# Mutating a nanobody against yeast RAM2

The target is RAM2, the protein farnesyltransferase/geranylgeranyltransferase type-1 subunit alpha of Saccharomyces cerevisiae.

Target sequence: MEEYDYSDVKPLPIETDLQDELCRIMYTEDYKRLMGLARALISLNELSPRALQLTAEIIDVAPAFYTIWNYRFNIVRHMMSESEDTVLYLNKELDWLDEVTLNNPKNYQIWSYRQSLLKLHPSPSFKRELPILKLMIDDDSKNYHVWSYRKWCCLFFSDFQHELAYASDLIETDIYNNSAWTHRMFYWVNAKDVISKVELADELQFIMDKIQLVPQNISPWTYLRGFQELFHDRLQWDSKVVDFATTFIGDVLSLPIGSPEDLPEIESSYALEFLAYHWGADPCTRDNAVKAYSLLAIKYDPIRKNLWHHKINNLN

Starting nanobody, numbered sequentially along its chain: QVQLVESGGGMVQPGGSLRLSCAASGFIFSIYAMSWVRRAPGKGPEWVSTISGSGGSTSYADSVKGRFTISRDNAKNTLYLQMNSLKPEDTALYYCARDLTPYYDSGSEFDYWGQGTQVTVSS

Predicted starting complex, target first:
Amino acid sequence: MEEYDYSDVKPLPIETDLQDELCRIMYTEDYKRLMGLARALISLNELSPRALQLTAEIIDVAPAFYTIWNYRFNIVRHMMSESEDTVLYLNKELDWLDEVTLNNPKNYQIWSYRQSLLKLHPSPSFKRELPILKLMIDDDSKNYHVWSYRKWCCLFFSDFQHELAYASDLIETDIYNNSAWTHRMFYWVNAKDVISKVELADELQFIMDKIQLVPQNISPWTYLRGFQELFHDRLQWDSKVVDFATTFIGDVLSLPIGSPEDLPEIESSYALEFLAYHWGADPCTRDNAVKAYSLLAIKYDPIRKNLWHHKINNLN
Amino acid sequence: QVQLVESGGGMVQPGGSLRLSCAASGFIFSIYAMSWVRRAPGKGPEWVSTISGSGGSTSYADSVKGRFTISRDNAKNTLYLQMNSLKPEDTALYYCARDLTPYYDSGSEFDYWGQGTQVTVSS
Repeated sequence: MEEYDYSDVKPLPIETDLQDELCRIMYTEDYKRLMGLARALISLNELSPRALQLTAEIIDVAPAFYTIWNYRFNIVRHMMSESEDTVLYLNKELDWLDEVTLNNPKNYQIWSYRQSLLKLHPSPSFKRELPILKLMIDDDSKNYHVWSYRKWCCLFFSDFQHELAYASDLIETDIYNNSAWTHRMFYWVNAKDVISKVELADELQFIMDKIQLVPQNISPWTYLRGFQELFHDRLQWDSKVVDFATTFIGDVLSLPIGSPEDLPEIESSYALEFLAYHWGADPCTRDNAVKAYSLLAIKYDPIRKNLWHHKINNLN
Repeated sequence: QVQLVESGGGMVQPGGSLRLSCAASGFIFSIYAMSWVRRAPGKGPEWVSTISGSGGSTSYADSVKGRFTISRDNAKNTLYLQMNSLKPEDTALYYCARDLTPYYDSGSEFDYWGQGTQVTVSS
């Protein structure tokens, strides 16, 4: 870390009525000095090595301060334009940003800044992004900002080649990881113009295998429903899926609706919910849907009974 | 600011051993795969060996398999290559490289290289 001389700079005081006006907390004298220097250099529009270092110091102590990120971007853009090796300059900035990311895993401004750097980069690489993405997902496999950035990368690079396998690996590690299931759907929606009949059959088998392992896992049932909704006109799954889902509820639909004590346990309340939704879409099967929703309300998901009654009322 | 500095090269007789080291700085060493690449006199670069960021996965070129061992110490930010049963054809400038190749890709993509360390095997 280089030390710079700022003796020629008069620090500017904190302005009232900024978004940070609610920051009435006690600041250290060092923090006040850093921010005063930053305001002064911003007002001078100084795009220099010392200004770059100052933004790094401020980001280290106040990484949510969006104005400093914008100032740093302006400095980087200016200095890279004067550099003999633009690619090397921006790759060094990305390496610095990896360190900031490691120290600030929940900060969303890091990922917005990273997008800006990639858009500026004359030769950006998705493979260059994979190590930090893996680190951050391994640390918190449900970090929404990291997943949003990965999806942005897929679209920016037009590269989905490995995303199905990646989602599969994460589901294998933790079958309850809804972010991995959501990313798998993102792949099918965005990666291909045409999905083959073989691919659809293989995907159905994948879903059914994961449901069979843990029938009371909501993620694959929600995924199955979403997959059918998106590809309904191309699917001929109706009897196979109904037969499959029925195996998790036993004979409960053939029983009279009585008190909850008279109804058996089932392997999956989500199977019953899926069947209700499926049957509710067809007038010929709406009576079956009404009964399934009624059973959910009475015993198998009574916490959400008002939802199930609402669903019944909306059936035409 | 990324630096890769190789050391441990030298002259050795056929059948001898050397251990190369590569000191890494300026990046998060433990999240990147690392590779050794060599350049023999009058030839282009030849991939030698790769180790994953964690050290859990290694791979070797057929010409060195069984004789060379790649390892890393993530606490010291150091990559190693233990070279045993050296042959005259192992004579080359050996480079440490940061490897961007994902584990599922059979290609090679390196974004930073060291200056290299000379290994000479002479009878």

Every structure, and every gain, loss or lack of change in binding, is a computational estimate rather than a measurement.

## F to H at position 27, I to R at 28, Y to N at 103

Q: How do these polar replacements in the binder's CDR1 and CDR3 loops fare?

A: Predicted binding is far weaker, so the starting design remains the template, the best design so far. Originally, binder I28 rests against target D98, E99 and L102, binder F27 grazes target E99, and binder Y103 hydrogen-bonds to target D169. The variant cannot be placed reliably, and no single mutation can be blamed.

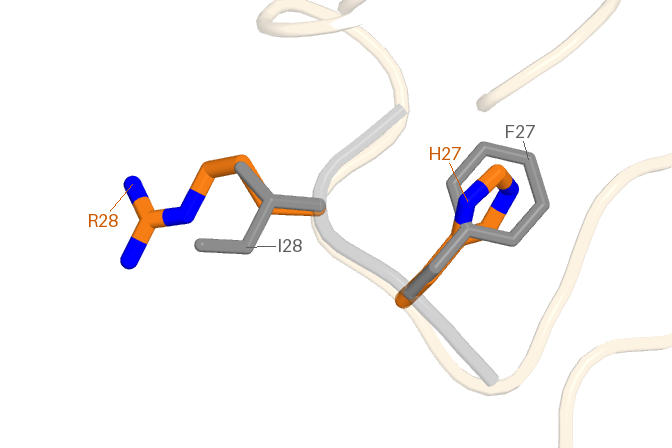
Binder F27 to H and I28 to R, with the old binder overlaid on the new pose, old side chains gray, new ones orange and no target residue (otherwise blue) close enough to draw. Only one of the repeated predictions is pictured each time, with dashes for its possible hydrogen bonds; the description keeps to bonds found in a majority of the models.

## G to S at position 107, S to G at 108

Q: What happens when these CDR3 neighbours trade places?

A: Computed binding goes down sharply, and the template stays. Neither original residue holds a steady target contact, and the variant's placement is uncertain. Moving a glycine may alter the loop's shape, but the contacts offer no explanation.

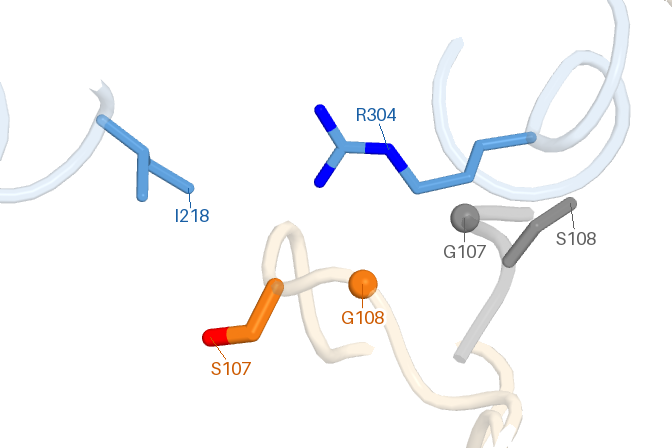
Binder G107 to S and S108 to G, with the old binder overlaid on the new pose and target I218 and R304 drawn.

## I to Y at position 28, D to I at 105

Q: What comes of an aromatic ring in CDR1 and one less acid in CDR3?

A: The variant is a poorer predicted binder and is dropped. In the template, binder I28 lies against target D98, E99 and L102, while binder D105 forms a salt bridge with target K127. Extra bulk or lost charge could matter, but there is no dependable model of the new contacts.

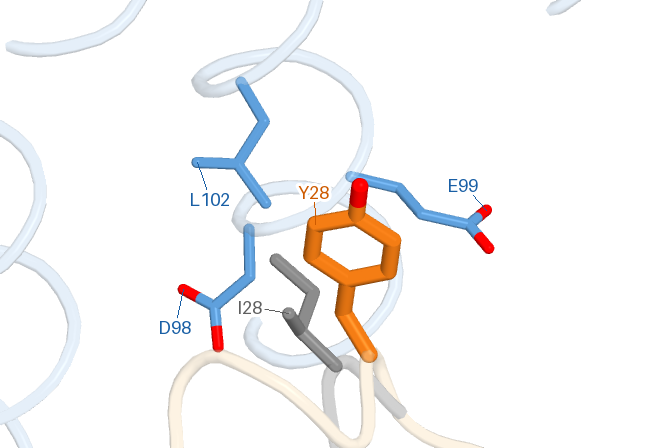
Binder I28 to Y, with target D98, E99 and L102.

## P to T at position 102, G to S at 107, S to G at 108

Q: How does the CDR3 swap behave when a proline is also replaced?

A: Predicted binding is stronger, and this becomes the template. Binder P102 lay against target K127 and L130, whereas threonine only brushes L130. Binder S107 gains hydrogen bonds to target K127, which binder L100 now touches too. Binder Y104 adds a backbone hydrogen bond to target H162 and contact with target A165.

The swap alone fared badly, so T102 makes the difference in this setting, perhaps by freeing the loop from proline's constraint.

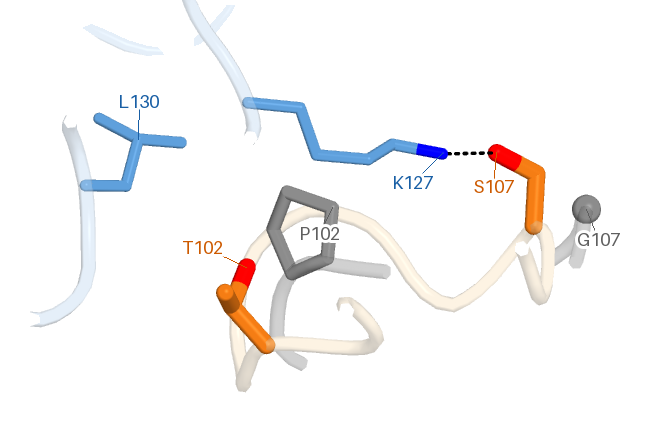
Binder P102 to T and G107 to S, with target K127 and L130.

## I to L at position 28, S to K at 30, Y to W at 32, S to E at 54, S to G at 107

Q: What follows from mutating all three loops together?

A: The variant is a better predicted binder, and all five mutations carry forward. Binder L28 keeps isoleucine's contacts with target D98 and L102 and adds E99. Binder W32 gives up tyrosine's hydrogen bond to target D98 but spans target R128 and P131, a plausible seat for a broad ring. Binder K30 newly grazes target L102, binder E54 makes no steady contact, and binder G107 loses serine's bonds to target K127.

Elsewhere, binder F27 replaces V2 against target D95, and binder D105 replaces Y104 in hydrogen-bonding to target H162. The credit belongs to the whole set.

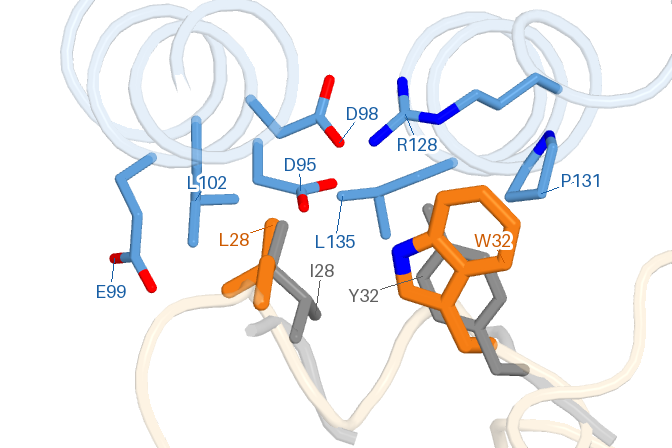
Binder I28 to L and Y32 to W, with target D95, D98, E99, L102, R128, P131 and L135.

## S to L at position 106

Q: What does a hydrophobic side chain do at this CDR3 position?

A: Computed binding is about the same, so the template stands. Serine has no lasting contact, and leucine only skims target K127. Binder Y103 gains contact with target K134, and binder D105 settles against target K127 and H162, but binder Y104 leaves target A165. These shifts may cancel.

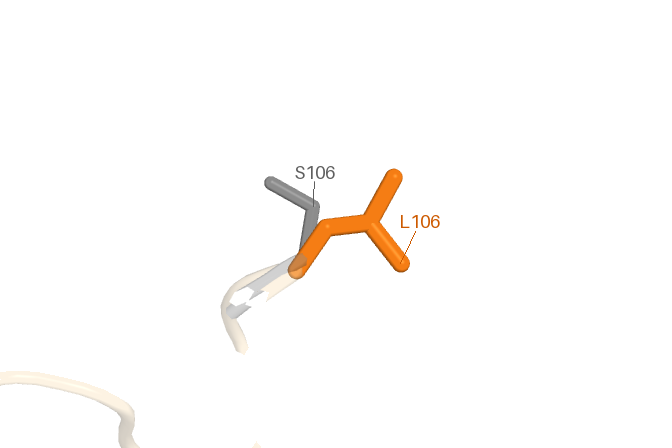
Binder S106 to L, with no target residue near enough to draw.

## K to M at position 30, D to Q at 105

Q: What if a charge is removed from both CDR1 and CDR3?

A: Predicted binding hardly moves, and neither mutation is kept. Binder M30 nestles against target L102 and L135, where lysine only grazed L102. Binder Q105 hydrogen-bonds to target K127 and H162 but lacks aspartate's salt bridge, and binder D111 loses its bridge to target R128. Added hydrophobic contact may offset the lost charge pairs.

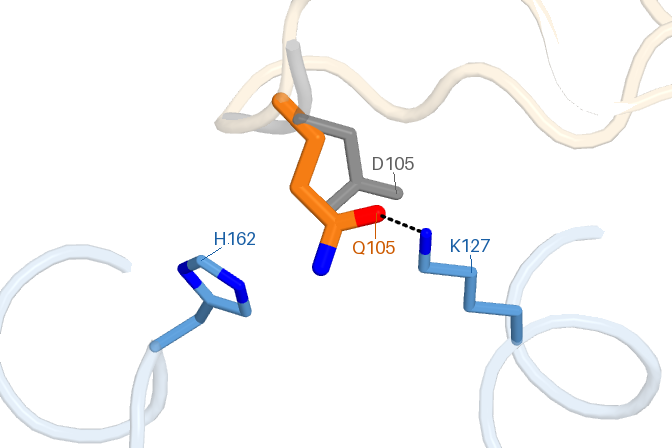
Binder D105 to Q, with target K127 and H162.

## S to R at position 52, S to L at 106

Q: How do larger residues fare in place of these CDR2 and CDR3 serines?

A: The variant is a comparable predicted binder, and the template is unchanged. Neither position engages the target steadily before or after, which probably explains the indifference.

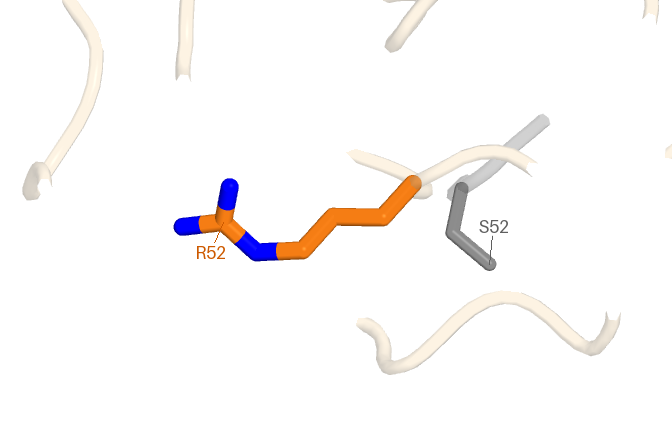
Binder S52 to R, with no target residue within drawing range.

## Y to P at position 103, G to T at 108

Q: What is the effect of less flexible residues in CDR3?

A: The pair is predicted to boost binding slightly and enters the template. Neither position has a steady target contact before or after, and binder T102 loses touch with target L130. The contacts do not explain the gain, though a stiffer loop is one possibility.

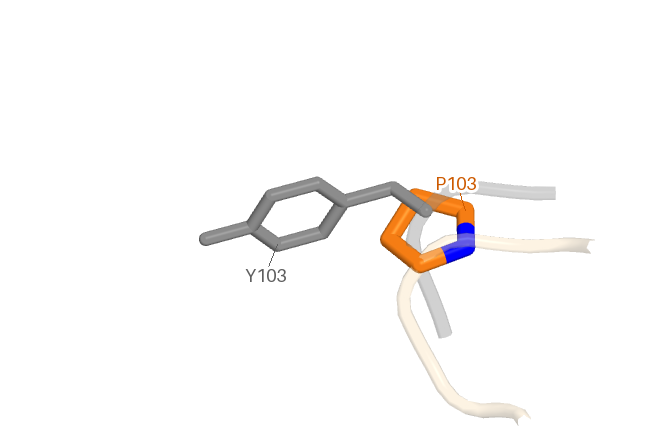
Binder Y103 to P, with no target residue close enough to show.

## S to R at position 52, S to L at 106, on the updated template

Q: How does this pair behave alongside binder P103 and T108?

A: Again, computed binding stays roughly level, and both serines are retained. Old and new side chains alike lack a stable target partner.

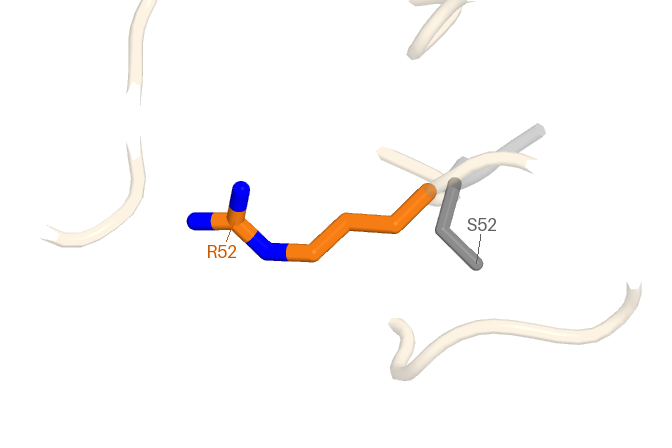
Binder S52 to R, with no target residue near enough to appear.

## K to Y at position 30, I to V at 31, E to Q at 109

Q: What happens when CDR1 side chains are resized and a CDR3 acid becomes an amide?

A: This is a far poorer predicted binder, and it is discarded. Binder I31 fits against target D98, P131, I132 and L135, while the shorter valine reaches only P131 and I132. Binder Q109 still touches target K127, but without glutamate's salt bridge. Binder Y30 meets target L102 as lysine did, yet binder L28 loses that contact. Thinner hydrophobic coverage and the missing charge are both plausible causes.

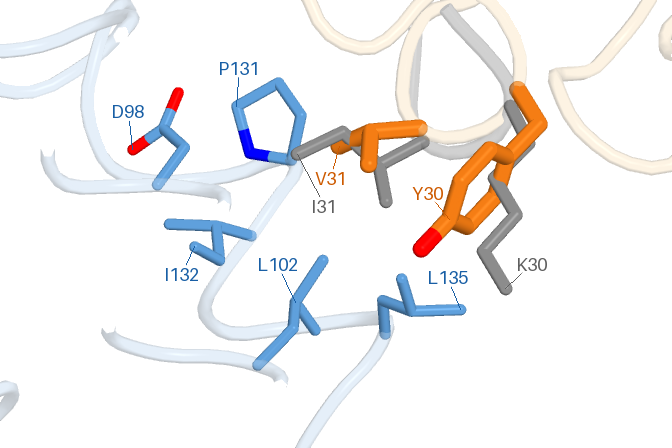
Binder I31 to V and K30 to Y, with target D98, L102, P131, I132 and L135.

## G to H at position 26

Q: What does adding a side chain at the start of CDR1 do?

A: Computed binding goes up slightly, and H26 joins the template. Glycine and histidine both make only glancing contact with target D95, so the contacts leave this gain unexplained.

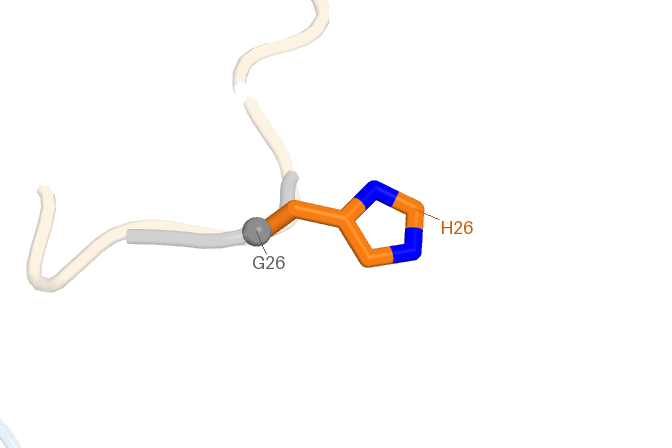
Binder G26 to H, with no target residue close enough to draw.

## E to D at position 54, D to Y at 105, E to V at 109

Q: What results from shortening a CDR2 acid and replacing two in CDR3?

A: The combination is predicted to diminish binding and is set aside. Binder D105 and E109 both formed salt bridges with target K127. Binder Y105 instead lies against target K127, Q161 and H162 and hydrogen-bonds to target D159, while binder V109 scarcely reaches target K127. Binder position 54 loses a faint contact with target K134, and binder Y104 loses its hydrogen bond to target D169. The new contacts seem not to repay these losses.

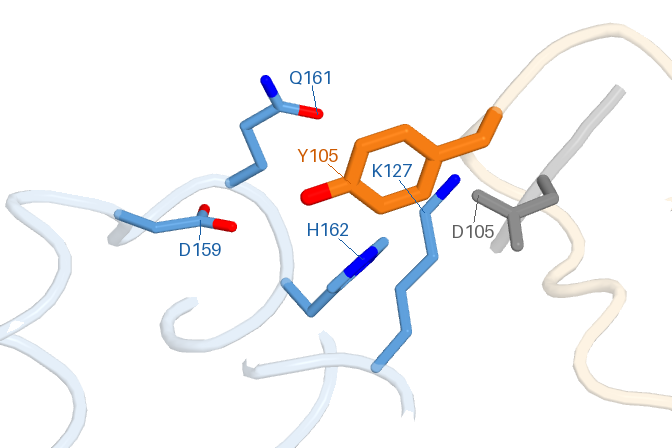
Binder D105 to Y, with target K127, D159, Q161 and H162.

## W to M at position 32

Q: How does a flexible chain compare with the CDR1 tryptophan?

A: Predicted binding is essentially unchanged, and W32 stays. Methionine keeps the contact with target P131 but not R128, and binder L28 parts from target E99. This suggests the large ring is dispensable when target P131 remains covered.

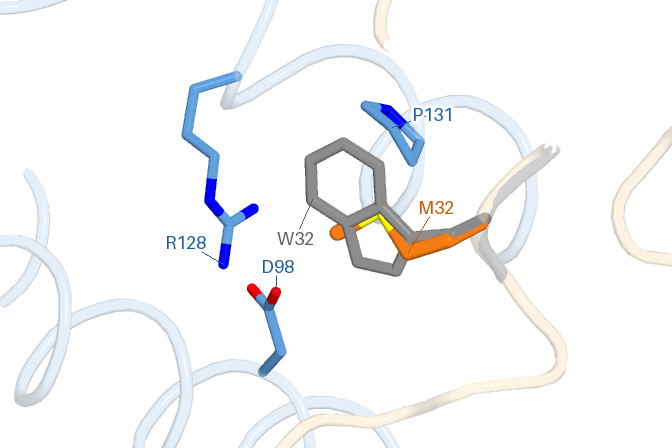
Binder W32 to M, with target D98, R128 and P131.

## The resulting design

The overall best carries H26, L28, K30, W32, E54, T102, P103 and T108. It is a far better predicted binder than the start, with moderate confidence in its modelled interface.

Final sequence: QVQLVESGGGMVQPGGSLRLSCAASHFLFKIWAMSWVRRAPGKGPEWVSTISGEGGSTSYADSVKGRFTISRDNAKNTLYLQMNSLKPEDTALYYCARDLTTPYDSGTEFDYWGQGTQVTVSS

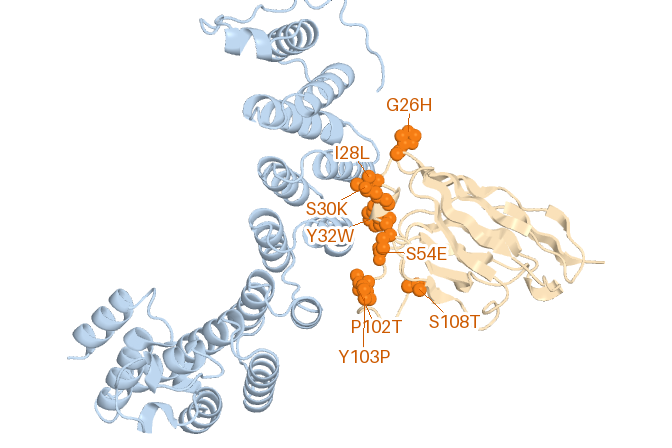
The whole final complex, with the target pale blue, the binder pale orange and side chains that differ from the start as orange spheres.

## What this target wants from a binder

On this helical surface, the predictions favor hydrophobic contact from CDR1. That means leucine at binder position 28 against target D98, E99 and L102, isoleucine at binder position 31 against target P131, I132 and L135, and tryptophan or methionine at binder position 32 over target P131.

In CDR3 they favor complementary charges, with binder D105 and E109 pairing with target K127 and binder R98 with target D95. Binder Y104 lies against target H162, A165 and Y166 and hydrogen-bonds to target D169. Binder R98 and Y104 are never mutated, so their roles rest on modelled contacts alone.

The predictions discourage removing both acids near target K127, shortening binder I31, or placing arginine or tyrosine at binder position 28, although each warning comes from combined mutations. Glutamine at binder position 105 is tolerated alongside M30, and extra bulk at 52 and 106 brings no evident benefit. CDR3 mutations are best judged together, since the same glycine and serine swap is disfavored with binder P102 and favored with T102.